Designing a minibinder against an Archaeoglobus TrmB domain protein

The target is the transcription regulator TrmB N-terminal domain-containing protein from Archaeoglobus sulfaticallidus, and the sequence used here may be one domain of it.

Target sequence: MFYPYYDFDCDVAITEIRGLLKKKSEVKIVKAKLTVDACINALVSAQRESVKLILHVPQKISDAEAEAFKLLLTMDSLTVASLASLLSCSEAKARKLLQGLTARGLARQVKVGRQIQYEPGVNIPHPSALAGISMLYELKDGEPVGEKLLPPSISVNDAERMLKMIWDVKLSDYRLVYYPYHIWKTYEGGKEGIVAVDALTGNVNDFVSKLLAKTILFH

Starting minibinder, 67 residues: MEDKIVEAFKAKLRELGLDPSDVELEFSIPNGLIIIESPGATREQIREVIKEVSKEFLDEFRELLEQ

Computed backbone of the complex, before any changes:
């Protein structure tokens, strides 16, 4: 089975906050190759073992929530008051944004003494630590032949929007890449299961296995 | 080739103390689908055997992709 990924060439603007009192701000442009799972709209990274899931947000977030999330990733922690100041909005609106991110697992609430702070609920590596499929494997031109080519379920624009939720990105190019998996359909005690094996490494990909179990076994 | 993969799968099941006599494998090429029925094995046992067989026969499985 050939599984779809979008492989992007992009420039990522990274805001770093430095100094003893966090008074210094610097923006760096990082060239990156970012890969998005084209079935579920998830950030992934190509690795020697398998294609690894980095971030999947199961529910869409608003543009305001995305802006708050980027600030949270940049600052490492925020209060309702500090987010309200950064966004030039009311504390009621800032609280609602942070609560929305927490409900999605993108933020987590932490008490520091009497103060409530919010921290990132996910660990997102620096873009230079992520790998695109084209960085690890030589790509062959053309379409795979066969009946088990899994078409993308999301558009390139949807993938770009998801990446812009995390970082300020400018995409320069993209490729639709089909990645080979051997799919084992198993029957254990009358129950069906899926085991997806990365055909290039021989390793089981548990995330792809779970995804395909929902897609293949229910339909 | 497929016969070697089937025998390797059965051998791994025997190593786990399982009876492979009812095991069925079907290769659906070019679809990249391998159908297995292995009664009496747990999901975790089957996953582990699949992992071991897939690594042992990696080159053979890659040949199937090239068709």
């Amino acid at each position: 089975m050939f599984y779809p990924y979008y492989d992007f060439d992009c420039d990522v603007a990274i805001t770093e906050i430095r100094g003893l009192l966090k008074k210094k701000s610097e923006v760096k442009i990082v060239k990156a190759k970012l890969t998005v799972d084209a079935c579920i709209n998830a950030l992934v990274s190509a690795q020697r073992e398998s294609v690894k899931l980095i971030l999947h947000v199961p529910q869409k977030i608003s543009d305001a929530e995305a802006e708050a999330f980027k600030l949270l990733l940049t600052m490492d922690s925020l209060t309702v008051a500090s987010l309200a100041s950064l966004l030039s909005c009311s504390e009621a609106k800032a609280r609602k944004l942070l609560q929305g991110l927490t409900a999605r697992g993108l933020a987590r609430q932490v008490k520091v003494g009497r103060q409530i702070q919010y921290e990132p609920g996910v660990n997102i590596p620096h873009p230079s630590a992520l790998a695109g499929i084209s960085m690890l494997y030589e790509l062959k031109d053309g379409e795979p032949v066969g009946e088990k080519l899994l078409p993308p379920s999301i558009s390139v624009n949807d993938a770009e929007r998801m990446l812009k939720m995390i970082w300020d990105v400018k995409l320069s190019d993209y490729r639709l890449v089909y990645y080979p998996y051997h799919i084992w359909k198993t029957y254990e005690g009358g129950k069906e299961g899926i085991v997806a094996v990365d055909a290039l490494t021989g390793n089981v990909n548990d995330f792809v296995s779970k995804l395909l179990a929902k897609t293949i076994l229910f339909h | 080739m497929e016969d070697k993969i089937v025998e390797a799968f059965k051998a791994k099941l025997r190593e786990l103390g399982l009876d492979p006599s009812d095991v069925e494998l079907e290769f659906s090429i070019p679809n990249g689908l391998i159908i297995i029925e292995s009664p009496g094995a747990t999901r975790e046992q089957i996953r582990e055997v699949i992992k071991e067989v897939s690594k042992e026969f990696l080159d053979e499985f890659r040949e199937l992709l090239e068709q």

The site lies on the target's strands from His182 to Glu188 and from Gly193 to Asp198, the loop that follows, and Asp206 in a helix. The starting binder pairs its second strand with the first of these through backbone hydrogen bonds from Ile34 and Ile36. Its second helix lies across both target strands and the loop, and several of its hydrophobic side chains gather around target Trp184. All structures and binding effects described here come from computation, not measurement.

Trial 1 puts tyrosine in place of both Ile34 and Phe61 of the starting binder, and the variant is predicted to bind more weakly. Ile34 pairs with the backbone of target Ile183 and Lys185 and touches Trp184, while Phe61, on the second helix, rests against target His182. The variant has no reliable placement, so the contacts cannot show which tyrosine is responsible.

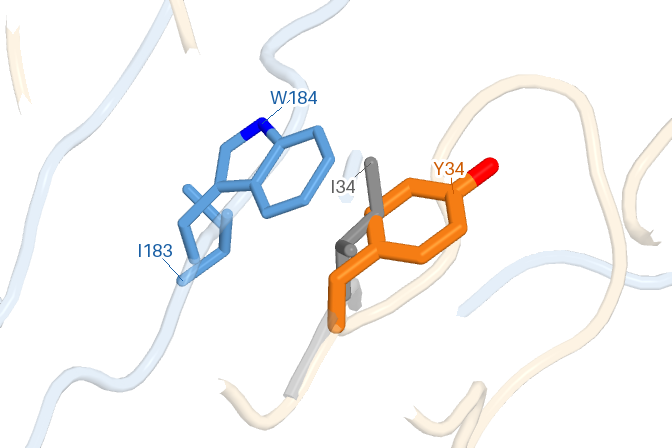
Tyrosine (orange) in place of binder Ile34 (gray), with target Ile183 and Trp184 in blue. Here and below, any dashes link polar atoms that lie close in one sampled model; some don't hold up in repeat predictions, and the text doesn't count them.

Trial 2, aspartate in place of Ile50 on the binder's second helix, is predicted to be severely damaging. The isoleucine sits against target Trp184 and Val195. No dependable model of the new complex emerges, but a charge would probably be costly to bury against these nonpolar side chains.

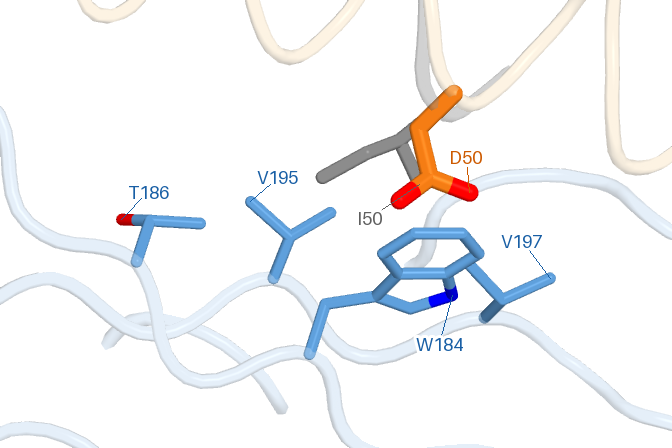
Aspartate in place of binder Ile50, laid onto the earlier pose, with target Trp184, Thr186, Val195 and Val197.

Histidine in place of binder Ile50, in trial 3, makes a far poorer predicted binder. The placement is again uncertain. A polar ring may match the surface of target Trp184 and Val195 poorly in both shape and chemistry.

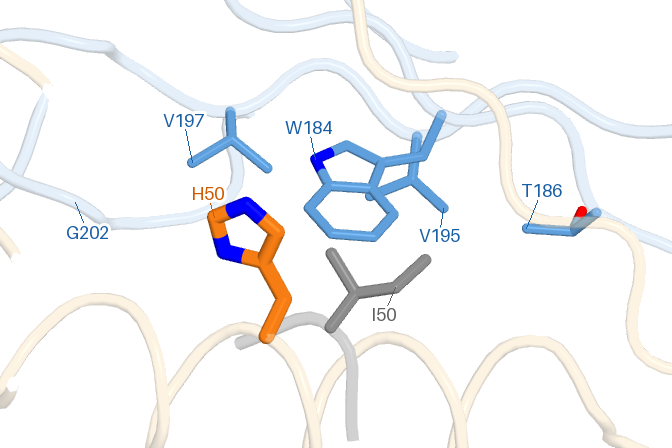
Histidine in place of binder Ile50, near target Trp184, Val195 and Val197.

Trial 4 puts phenylalanine in place of Arg43 and arginine in place of Lys51, both on the binder's second helix, and is predicted to improve binding. Position 43 gives up a salt bridge to target Glu188 for a backbone hydrogen bond to that residue and packing against Gly193 and Val195. Arg51 touches target Val204 as the lysine did, and binder Arg47 now reaches target Val195. Covering nonpolar surface may be worth more than the salt bridge, although neither substitution is tested alone. This variant becomes the current lead.

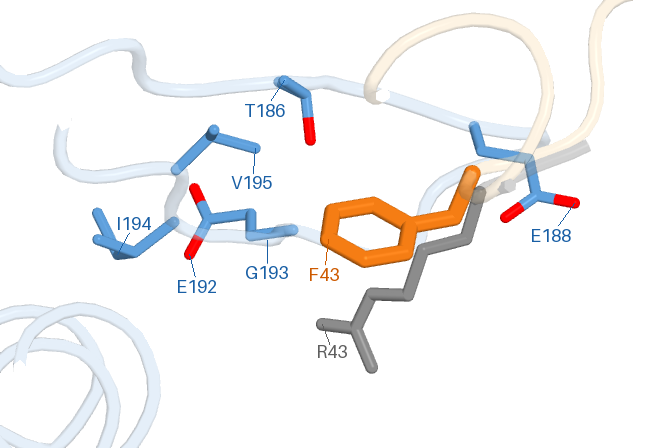
Phenylalanine in place of binder Arg43, near target Glu188, Gly193, Ile194 and Val195.

In trial 5, aspartate in place of binder Phe9 and proline in place of Ala41 are computed to be strongly unfavorable. Phe9 reaches from the first helix to target Trp184, whereas Ala41, in a loop, only grazes target Glu188. The variant cannot be placed with confidence. A charge beside the tryptophan is a plausible cause, but proline could also distort the loop.

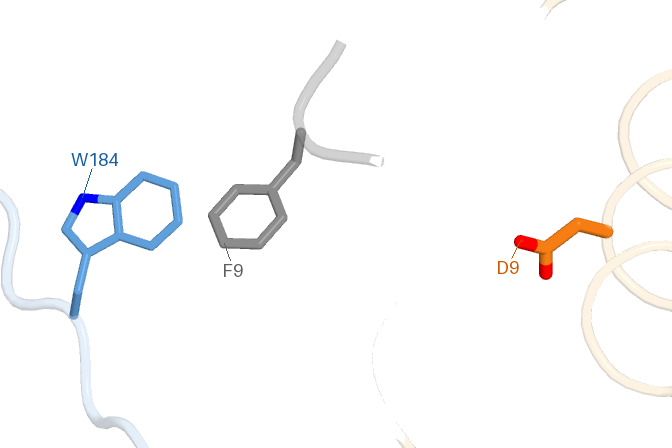
Aspartate in place of binder Phe9, laid onto the earlier pose, with target Trp184.

With alanine in place of Gly32 and leucine in place of Ile50, the binder of trial 6 is predicted to bind much more weakly. Gly32 shares a backbone hydrogen bond with target Ile183, and Ile50 meets target Trp184 and Val195. The new contacts are uncertain. Either an added methyl group at the strand pairing or altered branching in the hydrophobic cluster could upset a close fit.

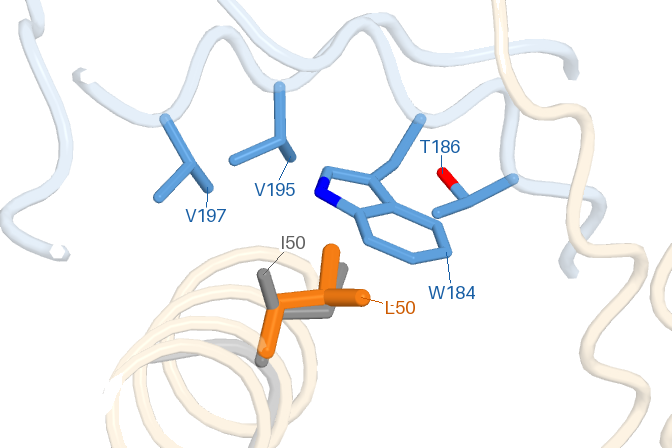
Leucine in place of binder Ile50, with target Trp184, Thr186, Val195 and Val197.

Trial 7, phenylalanine in place of Leu33 on the binder's second strand, is predicted to be tolerated, with binding about unchanged. The ring keeps the contact with target Ile183 and adds one with Ile216. That brings no evident benefit, and the current lead keeps leucine.

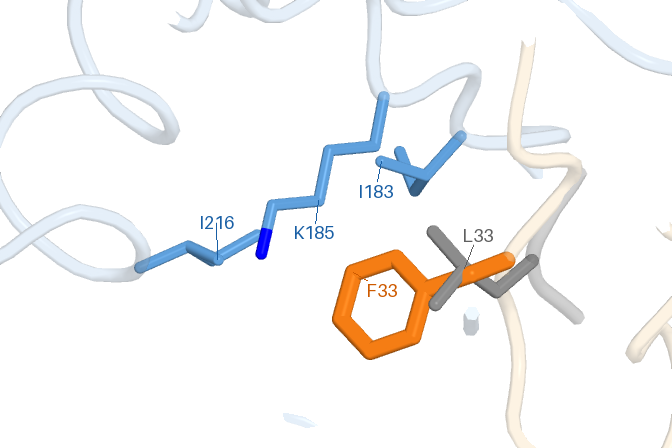
Phenylalanine in place of binder Leu33, with target Ile183, Lys185 and Ile216.

Glutamine in place of binder Arg47, in trial 8, is predicted to impair binding. Arginine lies along target Val195 and Val204 and forms a salt bridge with Asp206. Glutamine still touches Val195, but loses Val204 and offers Asp206 only a neutral hydrogen bond. Both length and positive charge appear useful here.

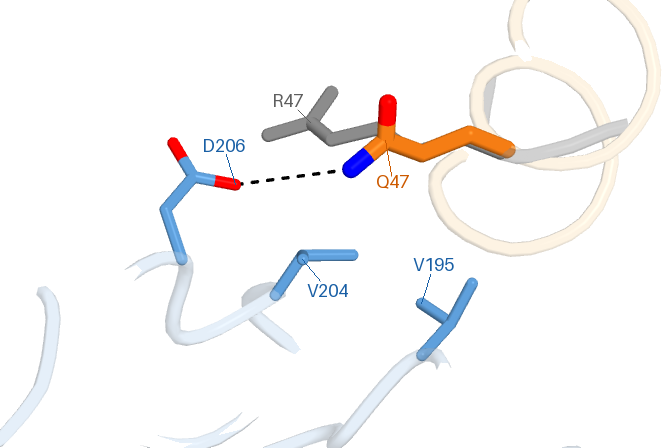
Glutamine in place of binder Arg47, with target Val195, Val204 and Asp206.

Trial 9 puts glycine in place of binder Ser38 and gives a far poorer predicted binder. This loop serine only brushes target Tyr187, and the variant has no trustworthy pose, so contacts do not explain the loss. Glycine may loosen the backbone just beyond the pairing strand.

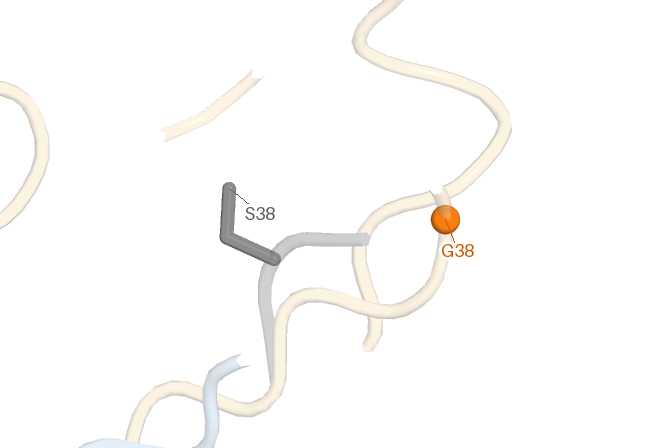
Glycine in place of binder Ser38, laid onto the earlier pose, with no target residue near enough to draw.

Trial 10 combines methionine in place of binder Leu33 with tryptophan in place of Phe61, and is computed to be unfavorable. Methionine touches target Ile183 and Ile216, as the tolerated phenylalanine did. Tryptophan stays against target His182 but lacks the backbone hydrogen bond to it and the Trp184 contact that Phe61 makes in the current lead. Binder Phe43 also loses target Gly193. Position 61 is the likelier cause, though the pair leaves this open.

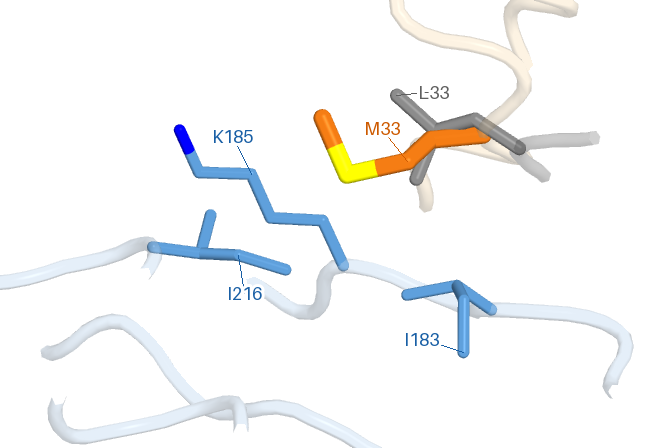
Methionine in place of binder Leu33, with target Ile183, Lys185 and Ile216.

In trial 11, tyrosine in place of binder Phe61, this time alone, is predicted to be very damaging. Phenylalanine fits against target His182 and Trp184, while the tyrosine variant finds no convincing placement. The added hydroxyl may lack room or a hydrogen-bonding partner there.

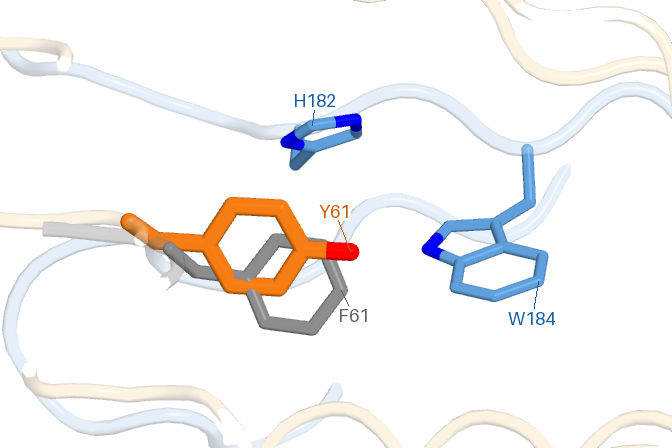
Tyrosine in place of binder Phe61, with target His182 and Trp184.

Tyrosine in place of Arg62 and alanine in place of Leu65, late in the binder's second helix, are predicted to impair binding greatly in trial 12. Arg62 touches target Leu200 and hydrogen bonds to its backbone, and Leu65 covers target Pro180 and His182. The variant's arrangement is unresolved, but losing either set of contacts could loosen this end of the helix.

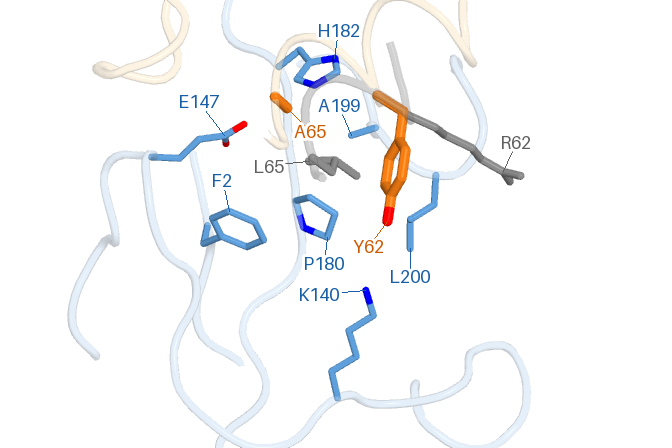
Tyrosine in place of binder Arg62 and alanine in place of Leu65, near target Pro180, His182, Ala199 and Leu200.

Trial 13, methionine in place of binder Phe9, yields a poorer predicted binder. Methionine still reaches target Trp184, but binder Leu25 no longer does. Binder Phe43 also loses target Gly193, and binder Phe61 its backbone hydrogen bond to target His182. These scattered losses suggest that the rigid ring helps organize the surrounding interface.

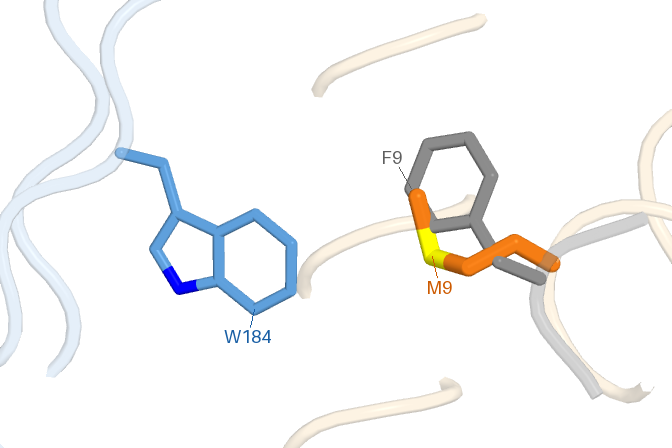
Methionine in place of binder Phe9, with target Trp184.

Trial 14 puts valine in place of binder Ile36, and the variant is predicted to bind more tightly. The backbone hydrogen bonds to target Lys185 and Tyr187 remain, while the side chain's contact in this comparison moves from target Thr186 to Trp184. Valine keeps the beta branching that suits a strand, and its smaller size may let it settle better beside the tryptophan. Val36 joins Phe43 and Arg51 in the current lead.

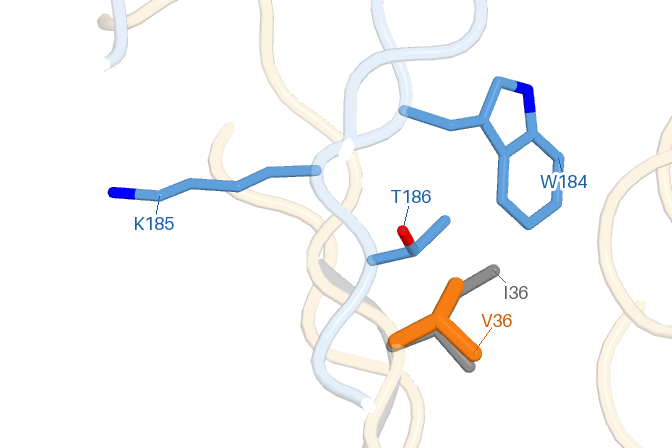
Valine in place of binder Ile36, with target Trp184, Lys185 and Thr186.

In trial 15, alanine in place of binder Val36 and glutamine in place of Leu58 are computed to be unfavorable. Alanine retains the strand pairing and the contact with target Trp184. Leu58 rests on target Leu200 and Thr201, whereas glutamine hydrogen bonds to their backbone and packs only against Thr201. The new bonds may not repay the hydrophobic surface given up at one or both positions.

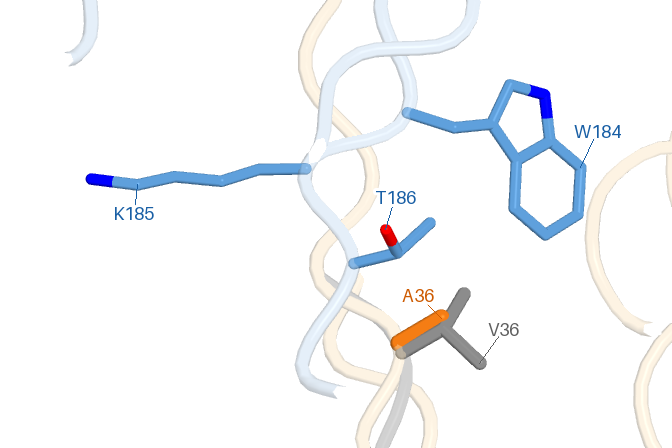
Alanine in place of binder Val36, with target Trp184, Lys185 and Thr186.

Trial 16 has phenylalanine in place of binder Val36 and tryptophan in place of Arg62, and is predicted to be severely damaging. Phe36 touches target Trp184 but loses the backbone pairing with Tyr187. Trp62 spreads over target Pro180, Ala199 and Leu200 without arginine's hydrogen bond. Binder Phe43, Arg47 and Lys55 also lose their respective links to target Gly193, Val195 and Thr201, as though the added bulk shifts the helix.

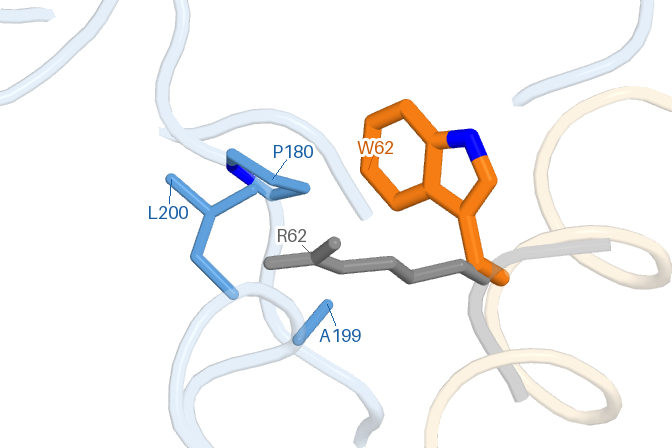
Tryptophan in place of binder Arg62, with target Pro180, Ala199 and Leu200.

Valine in place of binder Ile34 and isoleucine in place of Phe61, in trial 17, are predicted to be advantageous. Val34 preserves the strand pairing and the contact with target Trp184. Ile61 stays against target His182, without the backbone hydrogen bond or the Trp184 contact. Along the target's loop, binder Leu58 exchanges Leu200 for Ala199 and Gly202, binder Ser54 loses Gly202, and binder Arg62 loses its hydrogen bond to Leu200. Smaller side chains may let the helix reseat, but these mixed changes do not clearly explain the gain or assign it to either substitution. Both pass into the current lead.

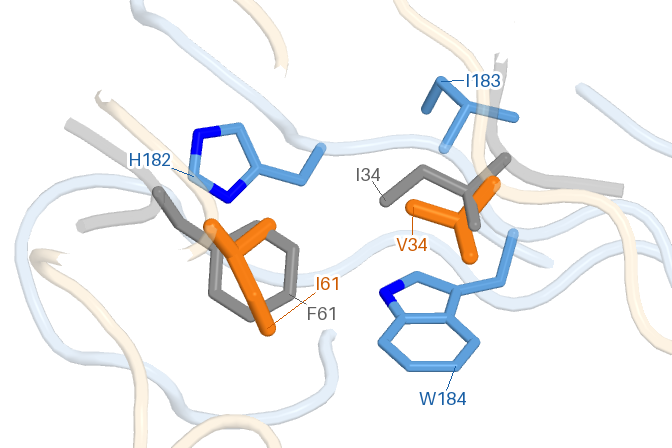
Valine in place of binder Ile34 and isoleucine in place of Phe61, with target His182, Ile183 and Trp184.

Trial 18 puts glutamate in place of binder Asp3 and threonine in place of Glu24, and is computed to be roughly neutral. These positions, in the first helix and first strand, have no lasting contact with the target before or after. A backbone hydrogen bond appears between binder Ser38 and target Tyr187 without evident benefit, and neither substitution is kept.

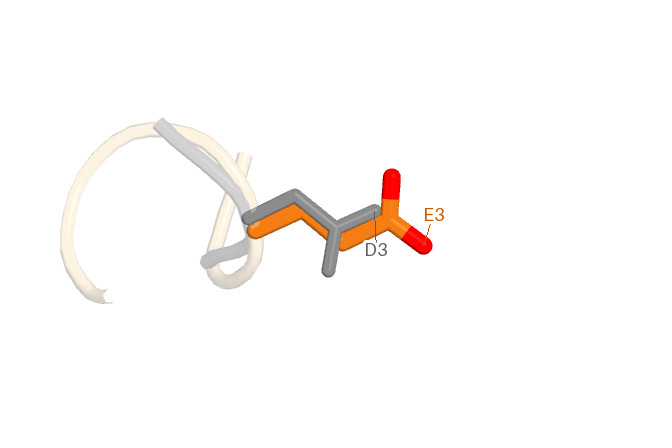
Glutamate in place of binder Asp3, with no target residue near enough to draw.

The best design overall is that of trial 17, carrying Val34, Val36, Phe43, Arg51 and Ile61. It is a far better predicted binder than the starting design, and its interface is modelled with confidence.

Final sequence: MEDKIVEAFKAKLRELGLDPSDVELEFSIPNGLVIVESPGATFEQIREVIREVSKEFLDEIRELLEQ

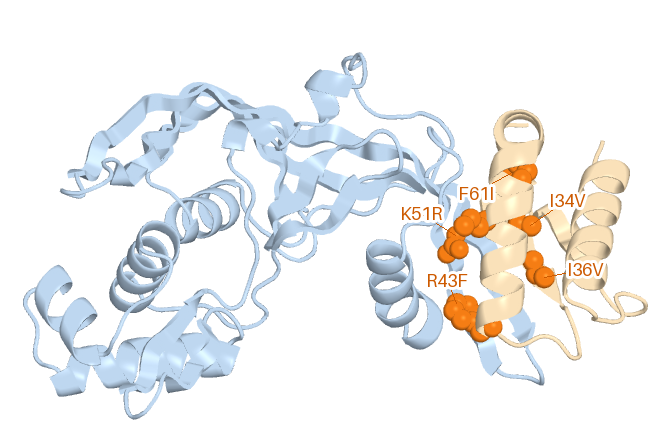
The final complex, with the target pale blue, the binder pale orange and the side chains that differ from the start as orange spheres.

The predictions favor a binder that pairs a strand with the backbone of target Ile183, Lys185 and Tyr187 and surrounds Trp184 with closely fitting nonpolar side chains. On the binder, that means compact beta-branched residues at 34 and 36, phenylalanine at 9 and isoleucine at 50. Valine at 36 is the only gain traced to a single substitution. Position 33 accepts a larger hydrophobic residue, and positions 3 and 24 tolerate the polar substitutions tried.

Along the binder's second helix, the favored design has phenylalanine at 43 over target Gly193 to Val195, arginine at 47 reaching target Asp206, and arginine at 51 on target Val204. Further on, Leu58 covers the target's loop, Arg62 hydrogen bonds to that loop's backbone at Ala199, and Ile61 and Leu65 meet target His182. The predictions argue against charged or polar residues at binder position 50, methionine at 9, glutamine at 47, tyrosine at 61 and glycine at 38. With less certainty, because the substitutions come in pairs, they also discourage a charge at 9, large aromatic rings at 34, 36 and 62, and reduced hydrophobic surface at 36, 58 and 65.